# Mutating a nanobody against flavodoxin

The starting design is a nanobody modelled against a largely helical face of a Clostridiaceae flavodoxin.

Target sequence: MKKISIIYSSQSGNVEVLANEIYEGAKEAGADVTIKLVHEASKEDVLSADALAFGSPSKNNNNIDQEDLAPFLKQFELTLNENKPVVLFGSYGWDNGEFMEKFKDLMNDYSFKVIGDIAVNEAPSKEELKKSRELGKLLAK

Starting nanobody: QVQLQESGGGLVQAGGSLRLSCAASGSTISGSVVTWYRQAPGKQREWVATMLSIGIAQYASSVEGRFTLSRDNAKNTVYLQMNSLKPEDTAVYYCNLYKGGDFYWGQGTQVTVSS

Computed backbone of the complex, before any changes:
Amino acid sequence: MKKISIIYSSQSGNVEVLANEIYEGAKEAGADVTIKLVHEASKEDVLSADALAFGSPSKNNNNIDQEDLAPFLKQFELTLNENKPVVLFGSYGWDNGEFMEKFKDLMNDYSFKVIGDIAVNEAPSKEELKKSRELGKLLAK
Amino acid sequence: QVQLQESGGGLVQAGGSLRLSCAASGSTISGSVVTWYRQAPGKQREWVATMLSIGIAQYASSVEGRFTLSRDNAKNTVYLQMNSLKPEDTAVYYCNLYKGGDFYWGQGTQVTVSS
């Protein structure tokens, strides 16, 4: 059974709905899925997983969460991540979703393989929720 | 058809407690995402707390440690226990249910915290 960890930072509730859809998609596809807020996650949640989902709202300066998520991810800068598959998700307000391109670059720099992503403006639409579910299924393949 | 009914609001002195209920009909609370928002007069709606479909609760920093979500699947209801209430918590509290790609809203319940 494929082990998937979903780890995310939240500020407004929008990221939670995306995380929940990714969780449901991965469960439907038969994976062993866990979901945690980043401050509850451990290094082992990443290292022991076969695939991952990371989520963040966009913060000032079009970055991911710099208080909890970015420092958590930095633990894996020098680990052997072997192009472990990841999907990325998040929400943004006034920017154009530019934080997601930075997020992808960061994960690629750490030798994770970004296999999909979704960035939504505030609350997700039905189509964006459907895409989030499909990203969960993709992780479980 | 899905309907949500909030209840449990009222007038309470600072430091007091209230328990809000969000009762659903036409859909089950199990397997859904339930979110509480609040809105004070003249202010934008503010996120308060979210119960994920698997039962994990998440809170805004302004209420963490004081508010607790719980879910009773048999009564098809999510509860928001509000302790150590402050005048700043005064607002209409709204329940939102997400399930199956759709969002549903209740009509809200007034919470007033006097000093």

Numbering is sequential along each chain, with no antibody scheme. All structures, and all judgments of whether a mutation helps, harms or preserves binding, come from computation rather than measurement.

In the binder's CDR2, Thr50, Leu52, Ile54 and Gln58 rest on target Glu16, Ile35, Tyr23 and Leu37 respectively, while Ser53 hydrogen-bonds to target Asn20 and Glu24. Val33 of CDR1 also meets Asn20, and framework Trp47 covers target Gln11 to Gly13 and Glu16. In CDR3, Tyr98 and Phe103 lie against target Val17 and Leu129, Tyr98 hydrogen-bonds to target Glu21, and Asp102 forms a salt bridge with target Lys126.

Each variant is made from the running best and compared with it.

## Thr50Asn

Thr50Asn, in CDR2, is computed to be unfavorable. Threonine sits against target Glu16, but the more polar asparagine yields no reliable binding arrangement, so contacts cannot explain the loss.

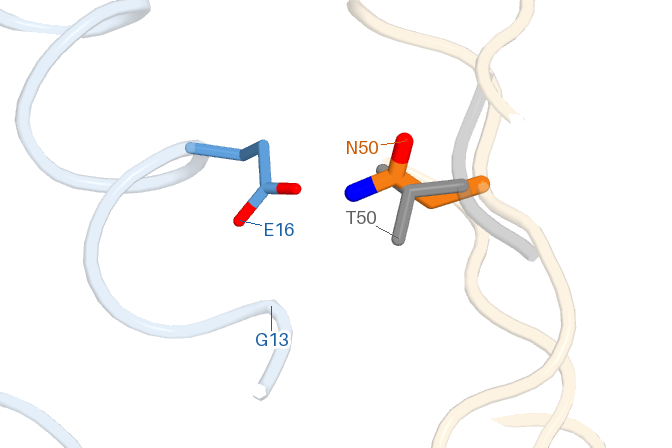
Thr50Asn, with the old side chain in gray, the new one in orange, and target Gly13 and Glu16 in blue. Each close-up shows one of several predicted models, with close polar atoms joined by dashes; only those that persist from model to model count as bonds in the text.

## Gly101Tyr

With Gly101Tyr in CDR3, the modelled interface improves greatly. Glycine only grazes target Lys126 and Leu129, whereas tyrosine lies against them and against Glu21 and Lys130. The ring probably covers exposed nonpolar surface, which includes the hydrocarbon stems of the lysines. This variant becomes the running best.

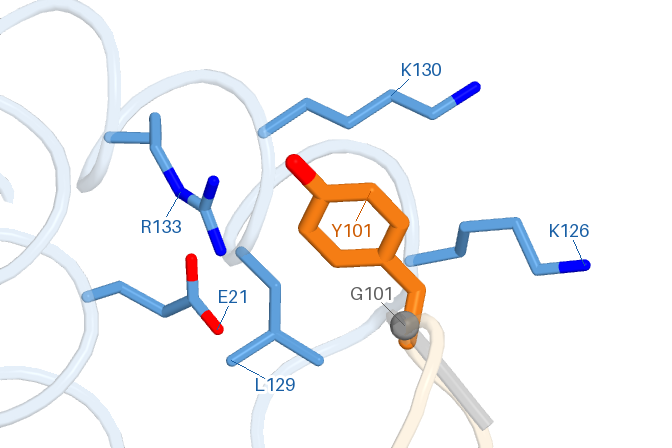
Gly101Tyr beside target Glu21, Lys126, Leu129, Lys130 and Arg133.

## Tyr98Ile

The modelled interface deteriorates with Tyr98Ile in CDR3. Isoleucine keeps target Val17 but gives up Leu129 and Glu21, hydrogen bond included, and binder Thr50 leaves target Glu16. Hydrophobicity alone apparently cannot replace tyrosine's reach and hydroxyl.

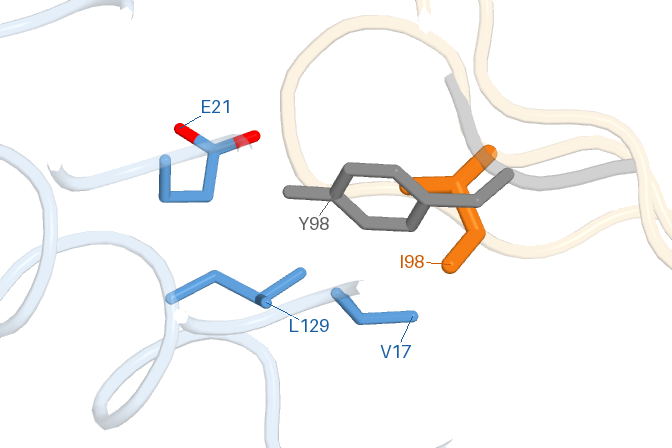
Tyr98Ile with target Val17, Glu21 and Leu129.

## Leu52Arg

Leu52Arg, in CDR2, is computed to be strongly unfavorable. Arginine retains target Ile35 and adds a hydrogen bond to Tyr8, while binder Trp47 gains target Ser10. However, the backbone hydrogen bond between binder Ser53 and target Asn20 disappears, suggesting that the long, charged side chain displaces the loop.

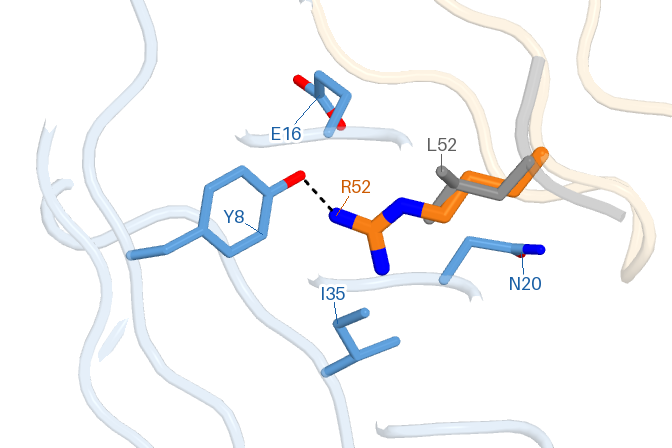
Leu52Arg among target Tyr8, Glu16, Asn20 and Ile35.

## Tyr59Phe/Phe103Ile

Together, Tyr59Phe/Phe103Ile are computed to be unfavorable. CDR2 position 59 has no lasting target contact either way. In CDR3, Ile103 gives up target Val17 and Leu129 and merely brushes Pro124. Binder Tyr98 loses target Glu21, although Tyr101 gains target Arg133. The contacts point toward position 103, but the pair does not isolate it.

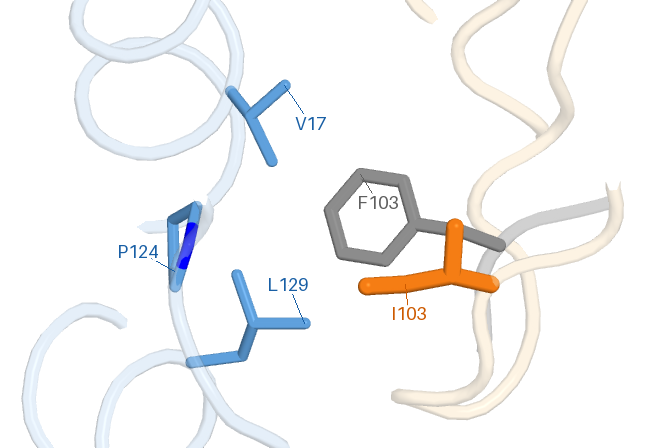
Phe103Ile near target Val17, Pro124 and Leu129.

## Thr50Lys

Thr50Lys makes the modelled interface deteriorate sharply. Lysine might seem a natural partner for target Glu16, which threonine touches, yet the nanobody can no longer be placed dependably. There may be too little room for so long a side chain.

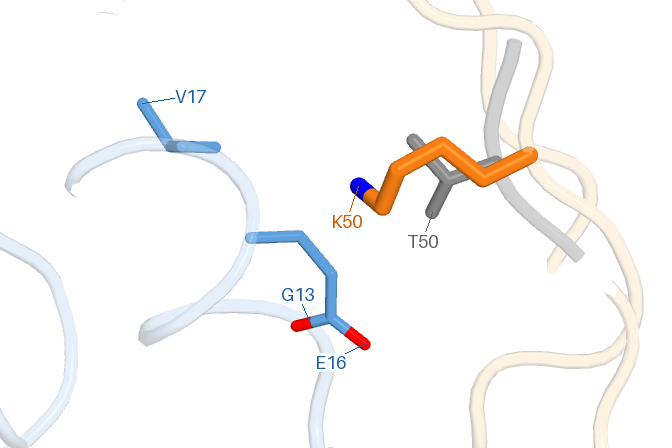
Thr50Lys with target Gly13, Glu16 and Val17.

## Phe103Leu

Phe103Leu is computed to be unfavorable. Leucine loses target Val17 and Leu129 and only skims Ala123, and binder Tyr98 again parts from target Glu21. Since isoleucine shows a similar pattern, the phenyl ring probably both covers the hydrophobic patch and holds Tyr98 in place.

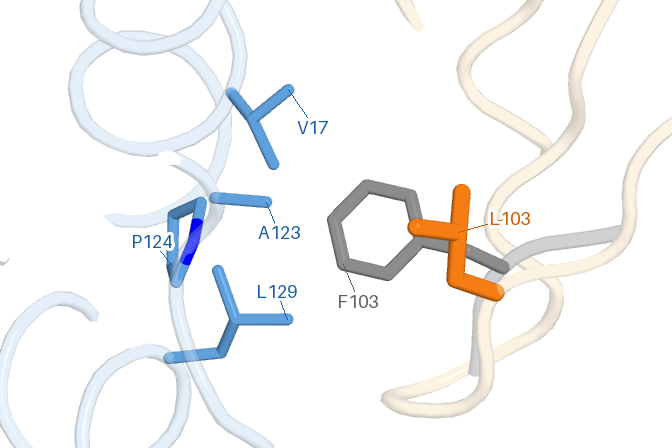
Phe103Leu near target Val17, Ala123, Pro124 and Leu129.

## Ile54Tyr

With Ile54Tyr in CDR2, the modelled interface deteriorates. Tyrosine keeps target Tyr23 and adds packing and a hydrogen bond with Glu24, but binder Trp47 loses target Gln11. The larger ring may shift the nanobody, at a cost that outweighs the local gain.

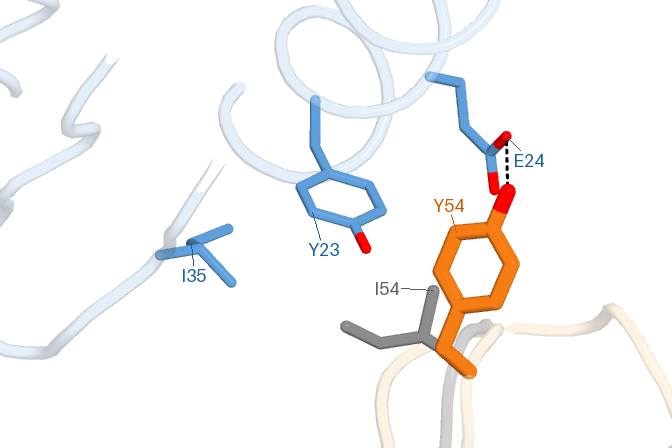
Ile54Tyr beside target Tyr23, Glu24 and Ile35.

## Thr50His/Tyr101Phe

Thr50His/Tyr101Phe is computed to be highly unfavorable. His50 still meets target Glu16 and adds a hydrogen bond to Tyr8, while Phe101 keeps all of tyrosine's packing partners. These contacts do not explain the result. Earlier variants cast suspicion on position 50, but the missing hydroxyl at 101 could also matter.

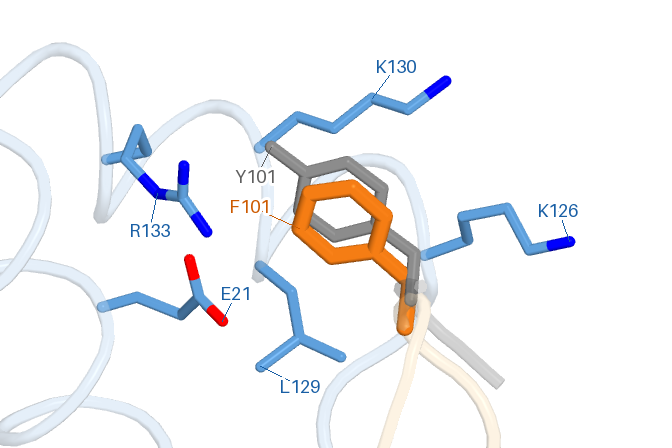
Tyr101Phe with target Glu21, Lys126, Leu129, Lys130 and Arg133.

## Leu52Ser/Ile56Met

The CDR2 pair Leu52Ser/Ile56Met is computed to be unfavorable. Position 52 trades target Ile35 for Glu16, and position 56, previously just grazing Ile35, reaches target Lys36 and Leu37. Binder Gln58 gains a hydrogen bond to target Ser10, but Trp47 loses target Gly13, and Ser53 loses the backbone bond to target Asn20. The loop seems to settle differently, through either mutation or both.

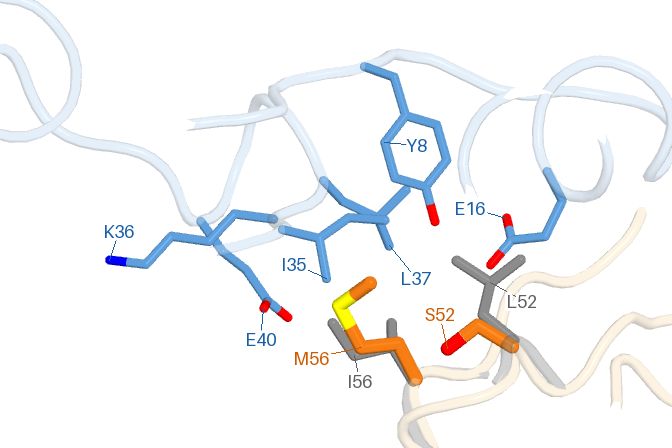
Leu52Ser/Ile56Met near target Glu16, Ile35, Lys36 and Leu37, with the old binder superimposed on the new pose.

## Ile54Gly/Gln58Glu

Under Ile54Gly/Gln58Glu, both in CDR2, the modelled interface deteriorates. Glycine lets go of target Tyr23. In the running best, binder Gln58 touches target Leu37 and Tyr8 and hydrogen-bonds to the latter. Glutamate does likewise but brings its negative charge against target Glu16. Lost packing and repulsion are both plausible causes.

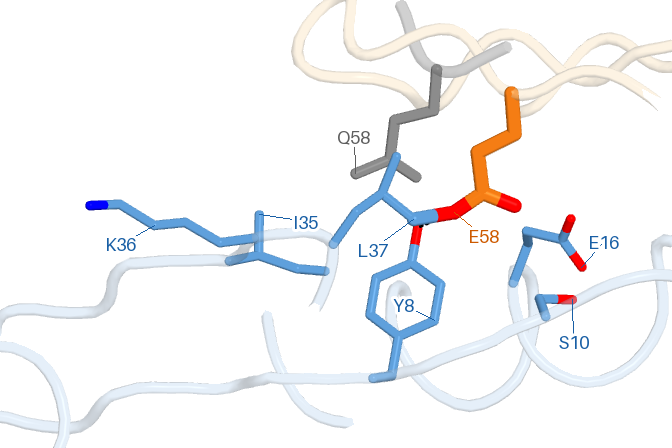
Gln58Glu among target Tyr8, Glu16 and Leu37.

## Val33Arg/Tyr101Trp

Val33Arg/Tyr101Trp is computed to be very unfavorable. Beforehand, Val33 of CDR1 rests on target Asn20, and Tyr101 of CDR3 covers the patch around target Leu129. Afterward, no trustworthy complex emerges. Both side chains grow, so either could crowd the interface.

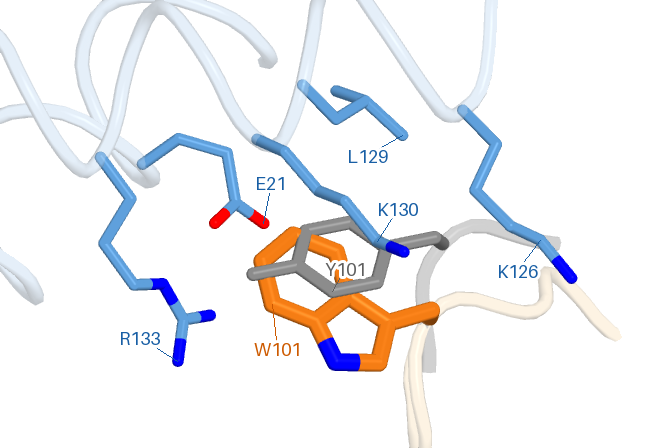
Tyr101Trp with target Glu21, Lys126, Leu129 and Lys130.

## Thr50Val/Tyr98His

With Thr50Val/Tyr98His, the modelled interface deteriorates severely, and the nanobody's placement becomes uncertain. Valine removes a hydroxyl beside target Glu16, while histidine shortens the side chain that spans target Val17, Glu21 and Leu129. Their effects cannot be separated.

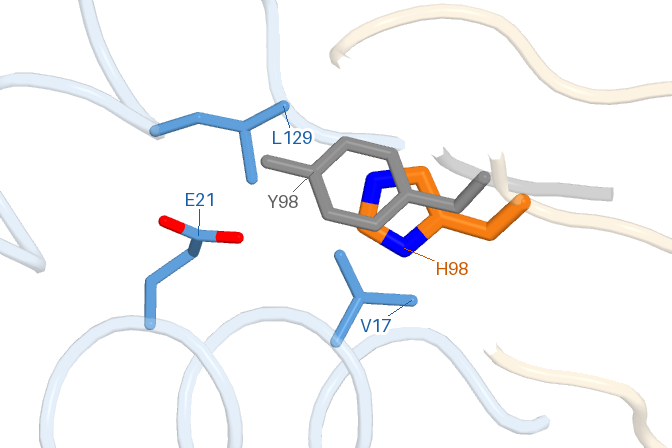
Tyr98His beside target Val17, Glu21 and Leu129.

## Ile54Val/Gln58Ser

Ile54Val/Gln58Ser is computed to be favorable. Valine preserves the contact with target Tyr23. Serine stays against target Leu37 but leaves Tyr8 and hydrogen-bonds to Glu16 instead. A small neutral donor plausibly suits that carboxylate, though neither mutation is tested alone. Both join Gly101Tyr in the running best.

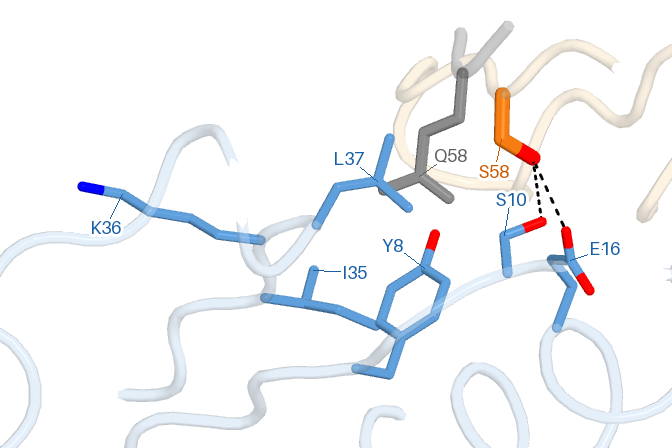
Gln58Ser among target Tyr8, Glu16 and Leu37.

## Ser32Ala

Ser32Ala, in CDR1, leaves the modelled interface essentially unchanged. Neither residue engages the target consistently, so the hydroxyl appears dispensable. The running best keeps serine.

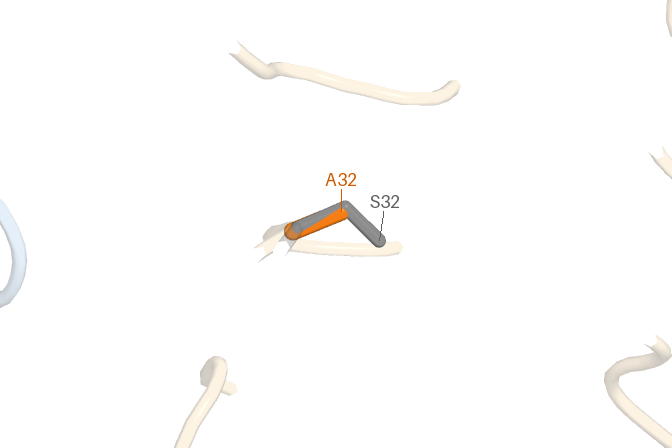
Ser32Ala, with no target residue near enough to draw.

## Gly100Asp

Gly100Asp, in CDR3, is computed to be roughly neutral. Unlike neighboring position 101, this site makes no sustained target contact before or after, which may be why it tolerates a charge. The mutation is not carried forward.

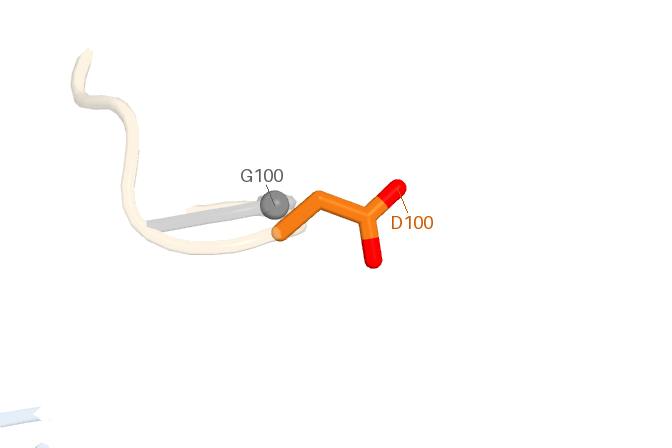
Gly100Asp, with the target too distant to appear.

## Val33Thr

The modelled interface deteriorates markedly with Val33Thr. Valine sits against target Asn20, whereas the similarly shaped threonine scarcely reaches Asn20 or Val17. Binder Ser53 loses the backbone bond to Asn20 and its hydrogen bond to target Glu24, and binder Leu52 loses target Tyr8. Replacing a methyl with a hydroxyl seems to disturb packing that supports CDR2.

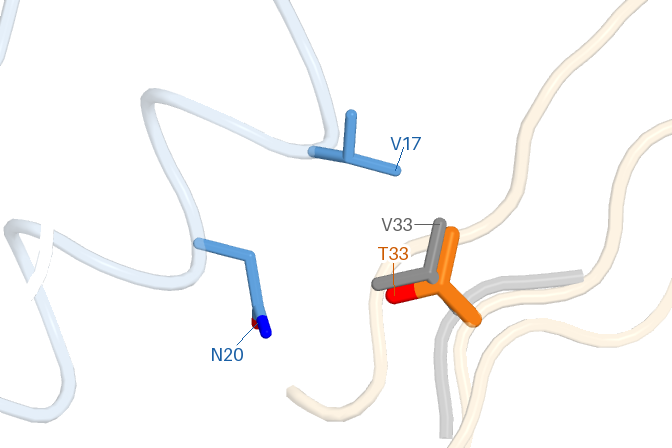
Val33Thr beside target Val17 and Asn20.

## Tyr101His

Tyr101His is computed to be unfavorable. Histidine hydrogen-bonds to target Glu21 and keeps Lys126, but no longer covers Leu129 or Lys130. Broad packing appears to be worth more here than the new polar bond.

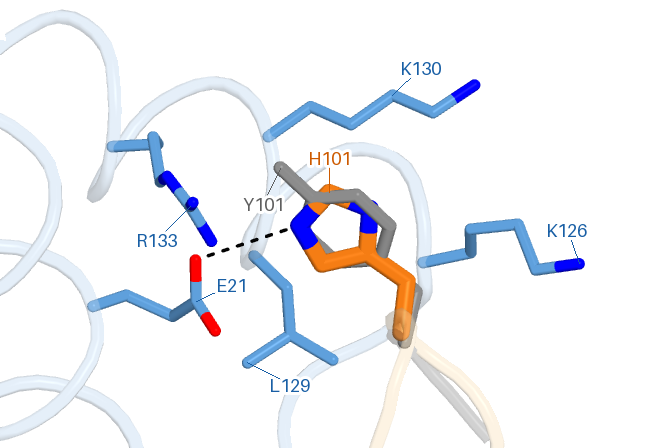
Tyr101His with target Glu21, Lys126, Leu129 and Lys130.

## The resulting design

The best design overall is Ile54Val/Gln58Ser/Gly101Tyr. Its interface is confidently modelled and is computed to be far more favorable than that of the starting design.

Final sequence: QVQLQESGGGLVQAGGSLRLSCAASGSTISGSVVTWYRQAPGKQREWVATMLSVGIASYASSVEGRFTLSRDNAKNTVYLQMNSLKPEDTAVYYCNLYKGYDFYWGQGTQVTVSS

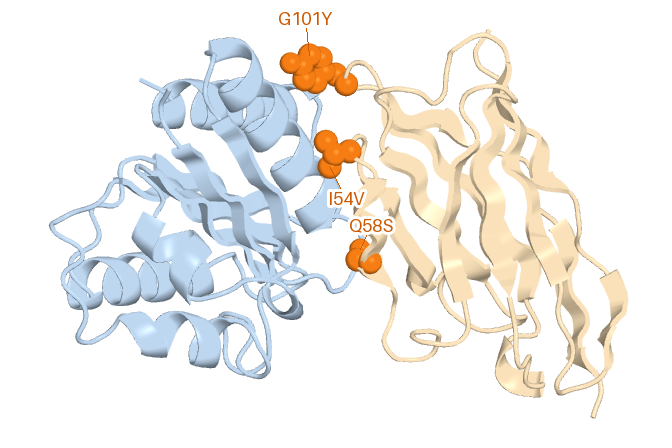
The whole final complex, with the target in pale blue, the binder in pale orange and the mutated side chains as orange spheres.

## What this target wants from a binder

The predictions favor aromatic CDR3 side chains over target Val17, Glu21 and Leu129. Binder Tyr98 supplies packing and a hydrogen bond, Phe103 appears to support it, and Tyr101, the only gain traced to a single mutation, extends the cover to target Lys126 and Lys130. Aliphatic replacements at 98 or 103 and histidine at 101 all fare worse.

Around target Glu16, Asn20 and Tyr23, the predictions favor compact binder residues: nonpolar Val33 and Leu52, threonine at 50, and valine at 54 paired with serine at 58. Ser53's backbone bond to target Asn20 looks worth protecting, since several unfavorable variants lose it. Binder Trp47, Ser53 and Asp102 remain in the interface but are never mutated, while positions 32 and 100 tolerate the changes tried.

The models argue against long, charged side chains at binder positions 50 and 52, a hydroxyl at 33, a bulky ring at 54 and, more tentatively, a negative charge at 58. On this surface, a new hydrogen bond seldom brings a predicted gain when established contacts elsewhere are lost with it.